A minibinder on the strands and loops of an Ecp2 effector-like protein

The binder covered a patch of short strands and glycine-rich loops on an Ecp2 effector protein-like domain-containing protein from Dikarya. This surface offered exposed backbone, several leucines, a tryptophan and an arginine. Every structure and binding outcome described here came from computation, and none was measured.

Target sequence: MLASVNAAPTTPNRSILKSVNDCGDSSFVGQTNGGSPLISDCQIIQKNIAGGGTWTTGSGSQRQLVQFGTCALGVTVENGLAKVGNQDIIDLINSSIQMFGSGGRVAAKGTMPCQGALGGTSTVDWAIYTN

Starting sequence of the 94-residue binder: QLDIYDVFKNKKEIVDTGKLKLVLKGDNGVVYAEVFAKGLSDEEAEKLAKKEIKKILKKYGLDPKDYTFTAEINPNGKNDSGNPWFVIIIQKKQ

At the outset, the binder's strand residues Val30, Tyr32, Val87 and Ile89 gathered around target Leu81, with Val30, Ile89 and Gln91 meeting target Leu118. Binder Asp27 hydrogen-bonded to the target loops at Ser59 and Gly80, and binder Glu34 formed a salt bridge with target Arg63. A binder loop from Glu72 to Asp80 ran past target residues 52 to 56 and on to Gln67. Each variant was made from the best design so far, the incumbent, and compared with it. All edits were in the binder.

The predicted interface for Val87His was far worse than that of the incumbent, the starting design. Valine had rested against target Leu81 from a binder strand, whereas the histidine variant could not be placed on the target with confidence. A larger, polar ring was probably a poor match for this nonpolar contact.

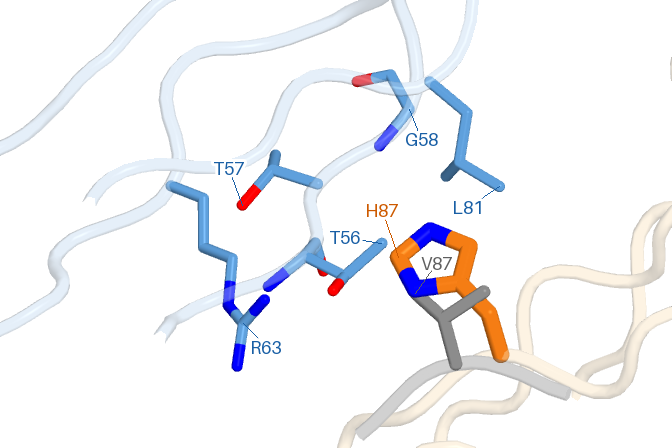
Val87His near target Thr56, Arg63 and Leu81, with the old side chain gray, the new one orange and target residues blue. In every panel, a dashed line is a polar contact in that particular model; the description keeps to bonds found in a majority of the models.

Ile89Leu produced looser predicted binding than the incumbent. Isoleucine had touched both Leu81 and Leu118 of the target, but leucine reached only Leu81. New contacts from binder Asp27 to target Asn79 and from binder Glu34 to the backbone of target Gly58 did not compensate. Since the two side chains are isomers, shape was the likely issue.

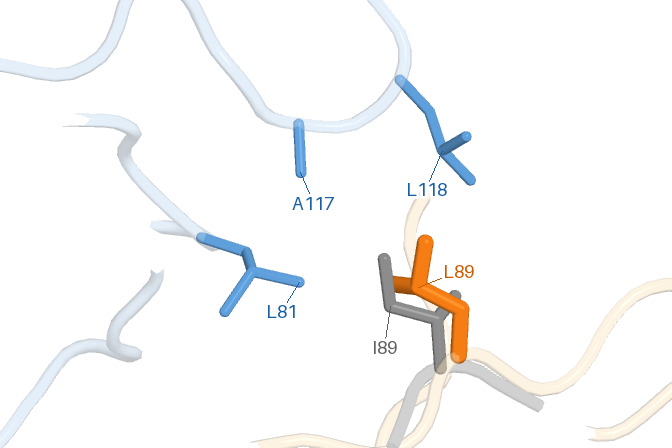
Ile89Leu with target Leu81, Ala117 and Leu118.

In the Ile89Phe variant, modelled recognition of the target was poorer than in the incumbent. Phenylalanine also kept target Leu81 and lost Leu118. The binder shifted, bringing its Asp27, Asn28 and Tyr32 to Leu118 while giving up contacts with target Ser59, Gly80 and Thr56. Both replacements suggested that isoleucine's branching suited it to spanning the two leucines.

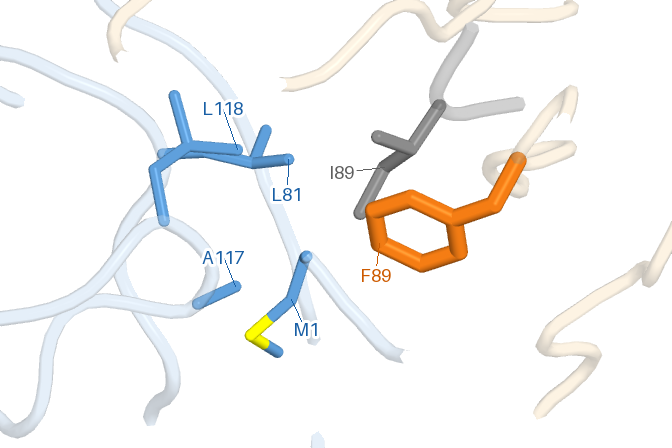
Ile89Phe with target Leu81, Ala117 and Leu118.

The computed interface for Val30Ile was better than the incumbent's, and the edit was carried forward. Both side chains lay against target Leu81 and Leu118. The extra carbon may have filled the space there more closely, although the unchanged partners did not themselves explain the gain.

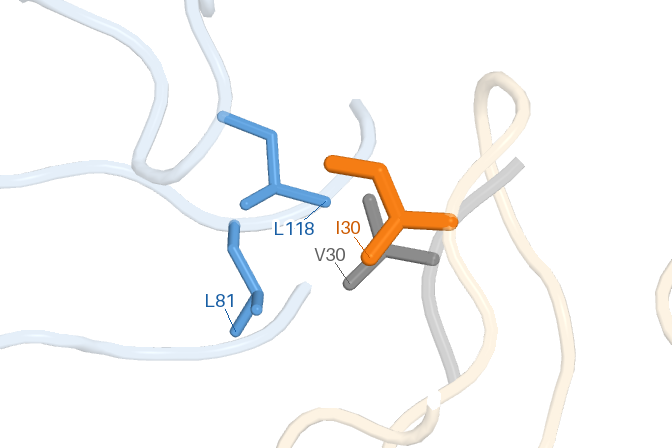
Val30Ile with target Leu81 and Leu118.

Asp27Phe was predicted to bind far more loosely than the incumbent, which now carried Ile30. Aspartate had hydrogen-bonded to target Ser59 and the Gly80 backbone while touching target Asn79 and Gly80. With phenylalanine, no reliable binding arrangement emerged. Its ring could make neither hydrogen bond, which plausibly contributed to the loss.

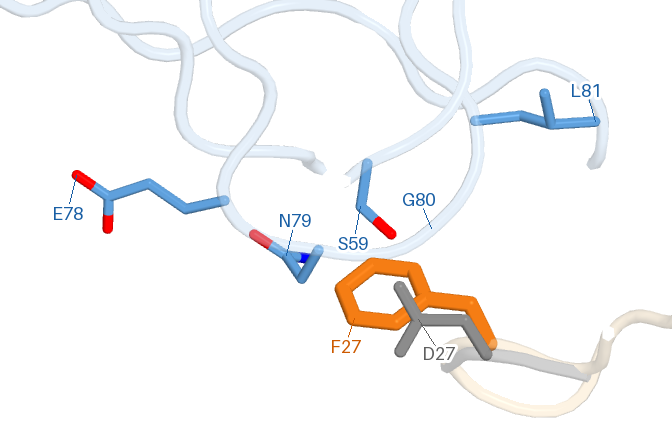
Asp27Phe laid onto the earlier design's pose, with target Ser59, Asn79 and Gly80.

With Asp27Asn + Ile73Leu, predicted recognition was much poorer than in the incumbent. Asparagine retained both hydrogen bonds, losing only the contact with target Asn79, and binder residue 73 merely grazed target Thr54 before and after. These small differences did not account for so large a drop. Either the lost charge or a change within the binder's loop could have been responsible.

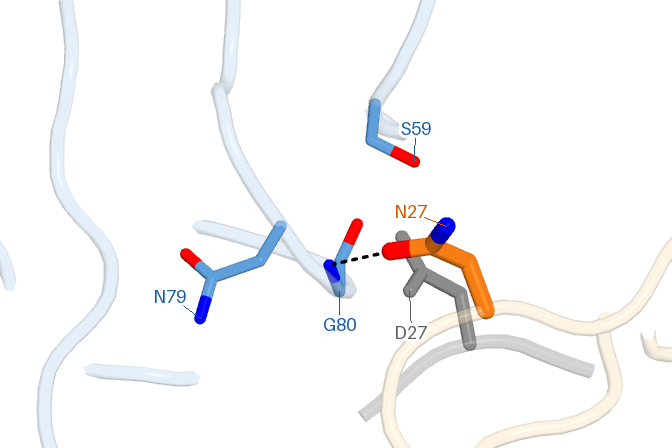
Asp27Asn with target Ser59, Asn79 and Gly80.

The modelled interface for Glu34Asp + Gln91Arg fell far below the incumbent's. Aspartate, one carbon shorter than glutamate, lost the salt bridge to target Arg63 and found no lasting partner. Arginine still lay against target Leu118, as glutamine had, but brought a charge to that nonpolar side chain. The broken bridge was a plausible cause, though the two edits were not separated.

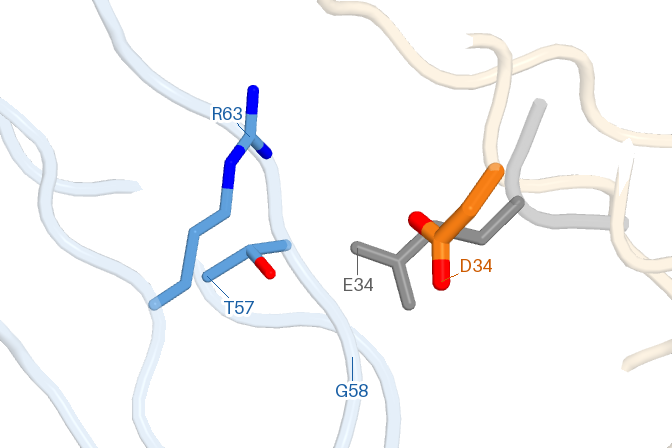
Glu34Asp with target Thr57, Gly58 and Arg63.

Pro75Asp + Gln91Glu gave much looser computed binding than the incumbent. Proline had rested against target Trp55 and hydrogen-bonded to it through the backbone, whereas aspartate held no persistent contact. Glutamate only brushed target Leu118, and the binder moved on the target. Each edit put a negative charge where a neutral residue had met a hydrophobic one, so either might have been costly.

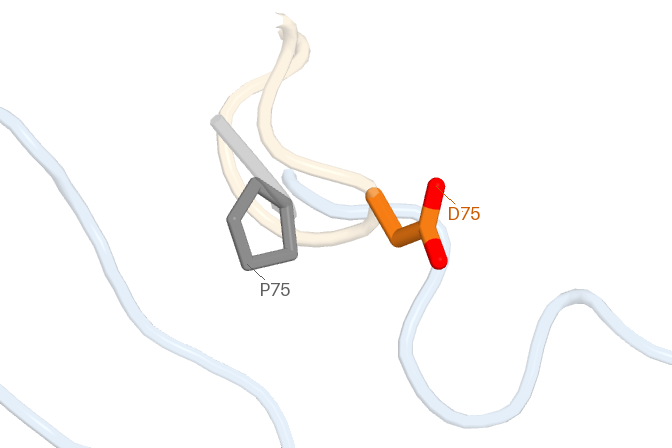
Pro75Asp with the old binder laid onto the new pose, where no target residue is close enough to be drawn.

In the Asn74Glu + Pro75Ile variant, predicted recognition was far poorer than in the incumbent. Asparagine had touched target Trp55 and Thr56 and hydrogen-bonded to the Thr56 backbone, with proline alongside on Trp55. The variant's position on the target was too uncertain to assign contacts. Losing an amide donor or the proline's rigidity could each have unsettled the loop.

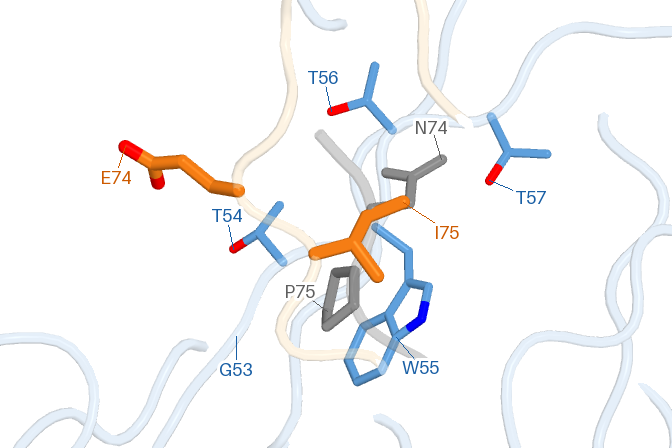
Asn74Glu + Pro75Ile laid onto the earlier design's pose, with target Thr54, Trp55 and Thr56.

The predicted interface for Glu72Gln + Pro75Leu was worse than the incumbent's. Glutamine kept glutamate's contact with target Thr56, and binder Glu34 gained a hydrogen bond to target Thr57, but leucine did not maintain proline's hold on target Trp55. Hydrophobicity alone thus seemed unable to preserve that contact, although proline was never replaced on its own.

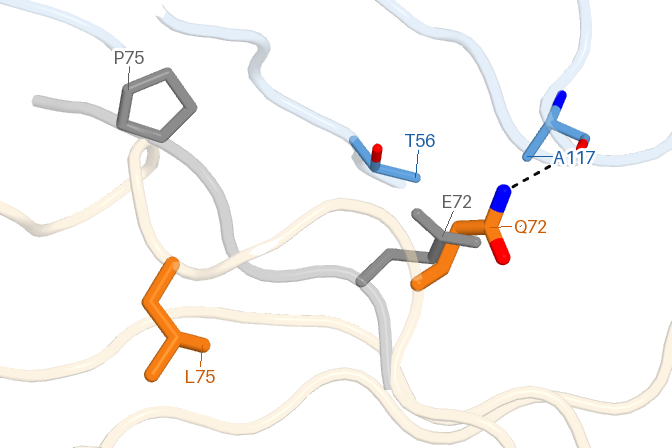
Glu72Gln + Pro75Leu with the old binder laid onto the new pose, showing target Thr56 and Ala117.

Tyr32Gly produced far looser modelled binding than the incumbent. Tyrosine had covered target Gly58 and Leu81 and hydrogen-bonded to the Ser59 backbone. Without it, the binder had no dependable placement. Glycine probably left a gap in the middle of the interface, and may also have weakened the binder's strand.

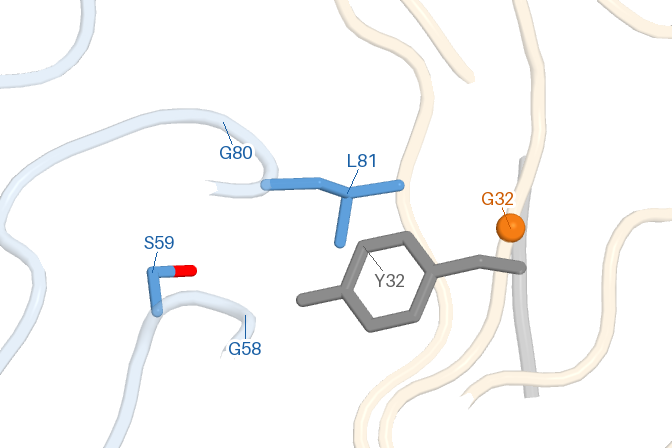
Tyr32Gly with target Gly58, Ser59, Gly80 and Leu81.

With Tyr32Trp + Asn79Asp, predicted recognition improved over the incumbent, and both edits were kept. Tryptophan gave up the hydrogen bond to target Ser59 but covered target Gly80 as well as Gly58 and Leu81. Glycines leave the backbone open to a broad, flat ring, which may have outweighed the lost bond. Binder residue 79 had no sustained target contact in either form, making tryptophan the likelier, though unproven, source of the gain.

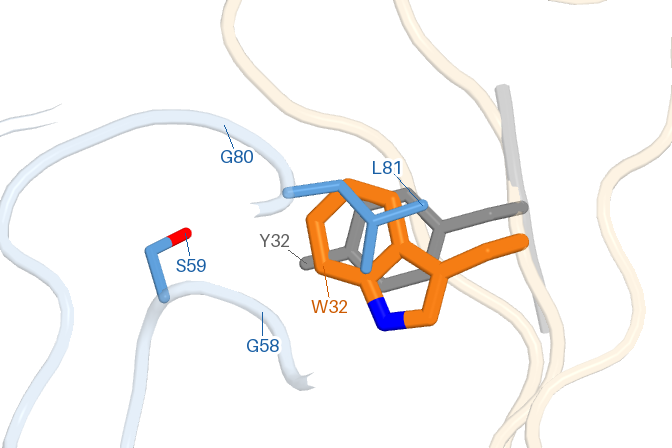
Tyr32Trp with target Gly58, Ser59, Gly80 and Leu81.

The computed interface for Gln91Asn was worse than that of the incumbent, now bearing Ile30, Trp32 and Asp79. The shorter amide scarcely reached target Leu118, against which glutamine had rested. A new backbone hydrogen bond between binder Gly77 and target Leu65 did not offset this, suggesting that reach mattered at position 91.

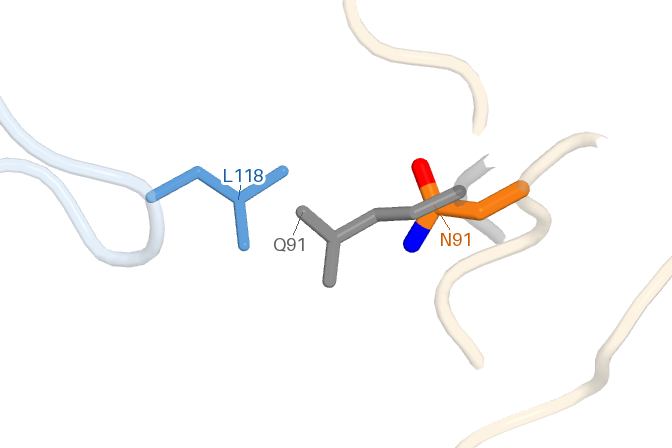
Gln91Asn with target Leu118.

Asp27Tyr was expected to bind more loosely than the incumbent. Tyrosine lay against target Ser59 and Asn79 but made neither of aspartate's hydrogen bonds, and binder Trp32 lost target Gly80. In the binder's loop, Asn74 moved its hydrogen bond from target Thr56 to Thr54, and Pro75 lost its bond to target Trp55. As with phenylalanine, a ring appeared to be a poor substitute for a small polar group.

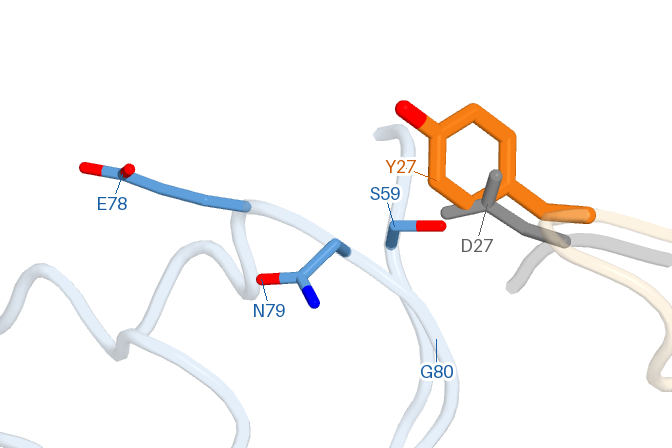
Asp27Tyr with target Ser59, Glu78, Asn79 and Gly80.

In the Asp79Ser variant, modelled recognition was about equal to that of the incumbent, which was retained. Neither residue engaged the target consistently. This indifference supported the inference that Trp32 had supplied the earlier gain.

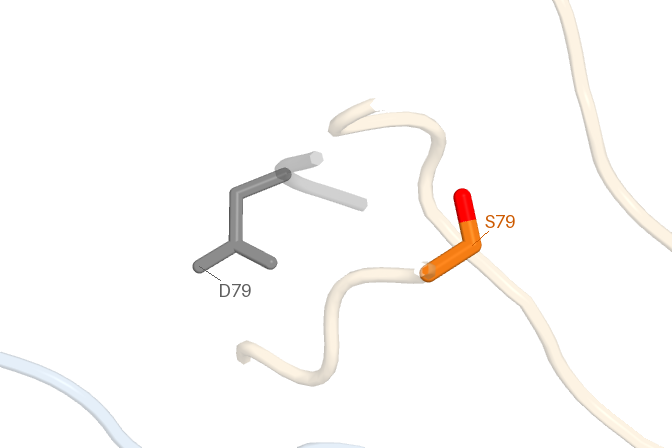
Asp79Ser with the old binder laid onto the new pose, where no target residue is near enough to be drawn.

The predicted interface for Ile30Val was better than the incumbent's, and this return to the starting residue was adopted. Valine touched target Leu81 and Leu118, just as isoleucine had. Binder Asn74 switched its hydrogen bond from the backbone of target Thr56 to that of Thr54, binder Lys78 gained a backbone bond to target Gln67, and binder Pro75 left target Trp55. Isoleucine had been favored beside Tyr32, so the bulkier Trp32 may have left less room at position 30, though the contacts did not establish this.

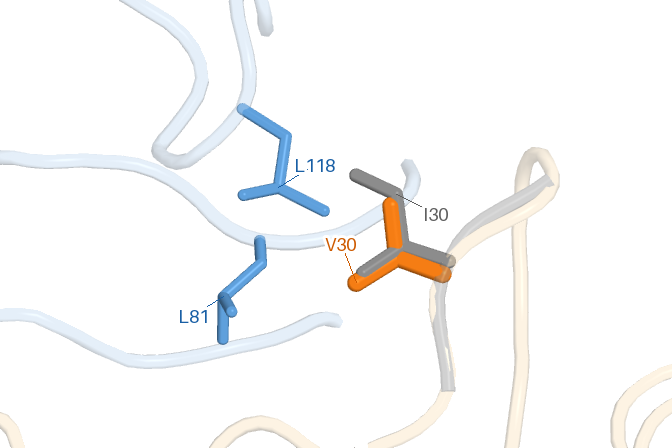
Ile30Val with target Leu81 and Leu118.

Asn76Asp + Gln91Glu produced far looser predicted binding than the incumbent with Val30 restored. Aspartate lost asparagine's contact with target Trp55, while glutamate this time remained against target Leu118. Binder Asp79 and Asp80 also lost contacts with target Gln67, and binder Trp85 lost target Trp55. Added negative charge beside hydrophobic residues was again a possible cause, but neither edit could be singled out.

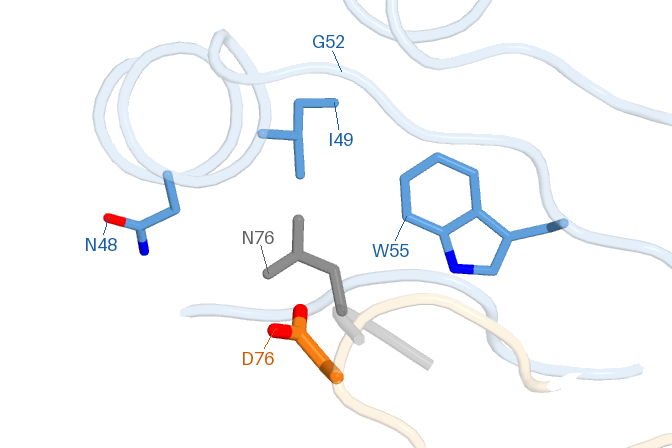
Asn76Asp with target Asn48, Ile49, Gly52 and Trp55.

The best design overall was the one obtained with Ile30Val, which differed from the start only by Tyr32Trp + Asn79Asp. Its modelled interface was confidently placed and ranked far above the starting one.

Final sequence: QLDIYDVFKNKKEIVDTGKLKLVLKGDNGVVWAEVFAKGLSDEEAEKLAKKEIKKILKKYGLDPKDYTFTAEINPNGKDDSGNPWFVIIIQKKQ

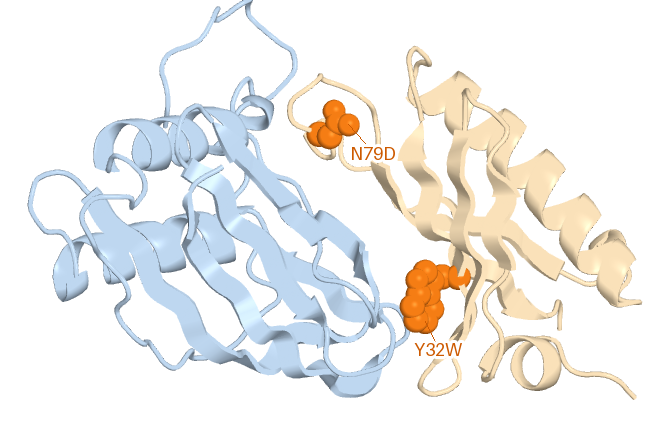
The final complex, with the target pale blue, the binder pale orange and the side chains that differ from the start as orange spheres.

For this target, the predictions favored a closely fitted nonpolar center over Leu81 and Leu118. In the binder, that meant a large aromatic at position 32, preferably tryptophan across target Gly58 and Gly80, with valine at 87 and isoleucine at 89. Position 30 called for a small branched side chain, with isoleucine preferred beside Tyr32 and valine beside Trp32. Glycine at 32, histidine at 87, and leucine or phenylalanine at 89 were all disfavored.

Around that center, the predictions favored binder Asp27, rather than an aromatic residue, for hydrogen bonds to target Ser59 and Gly80, and binder Gln91, long enough to reach target Leu118. On the weaker evidence of paired edits, they also favored keeping binder Glu34 for the salt bridge to target Arg63, preserving the binder's Asn74, Pro75 and Asn76 near target Trp55, and avoiding new charges beside target Trp55 and Leu118. Binder position 79 accepted aspartate and serine about equally.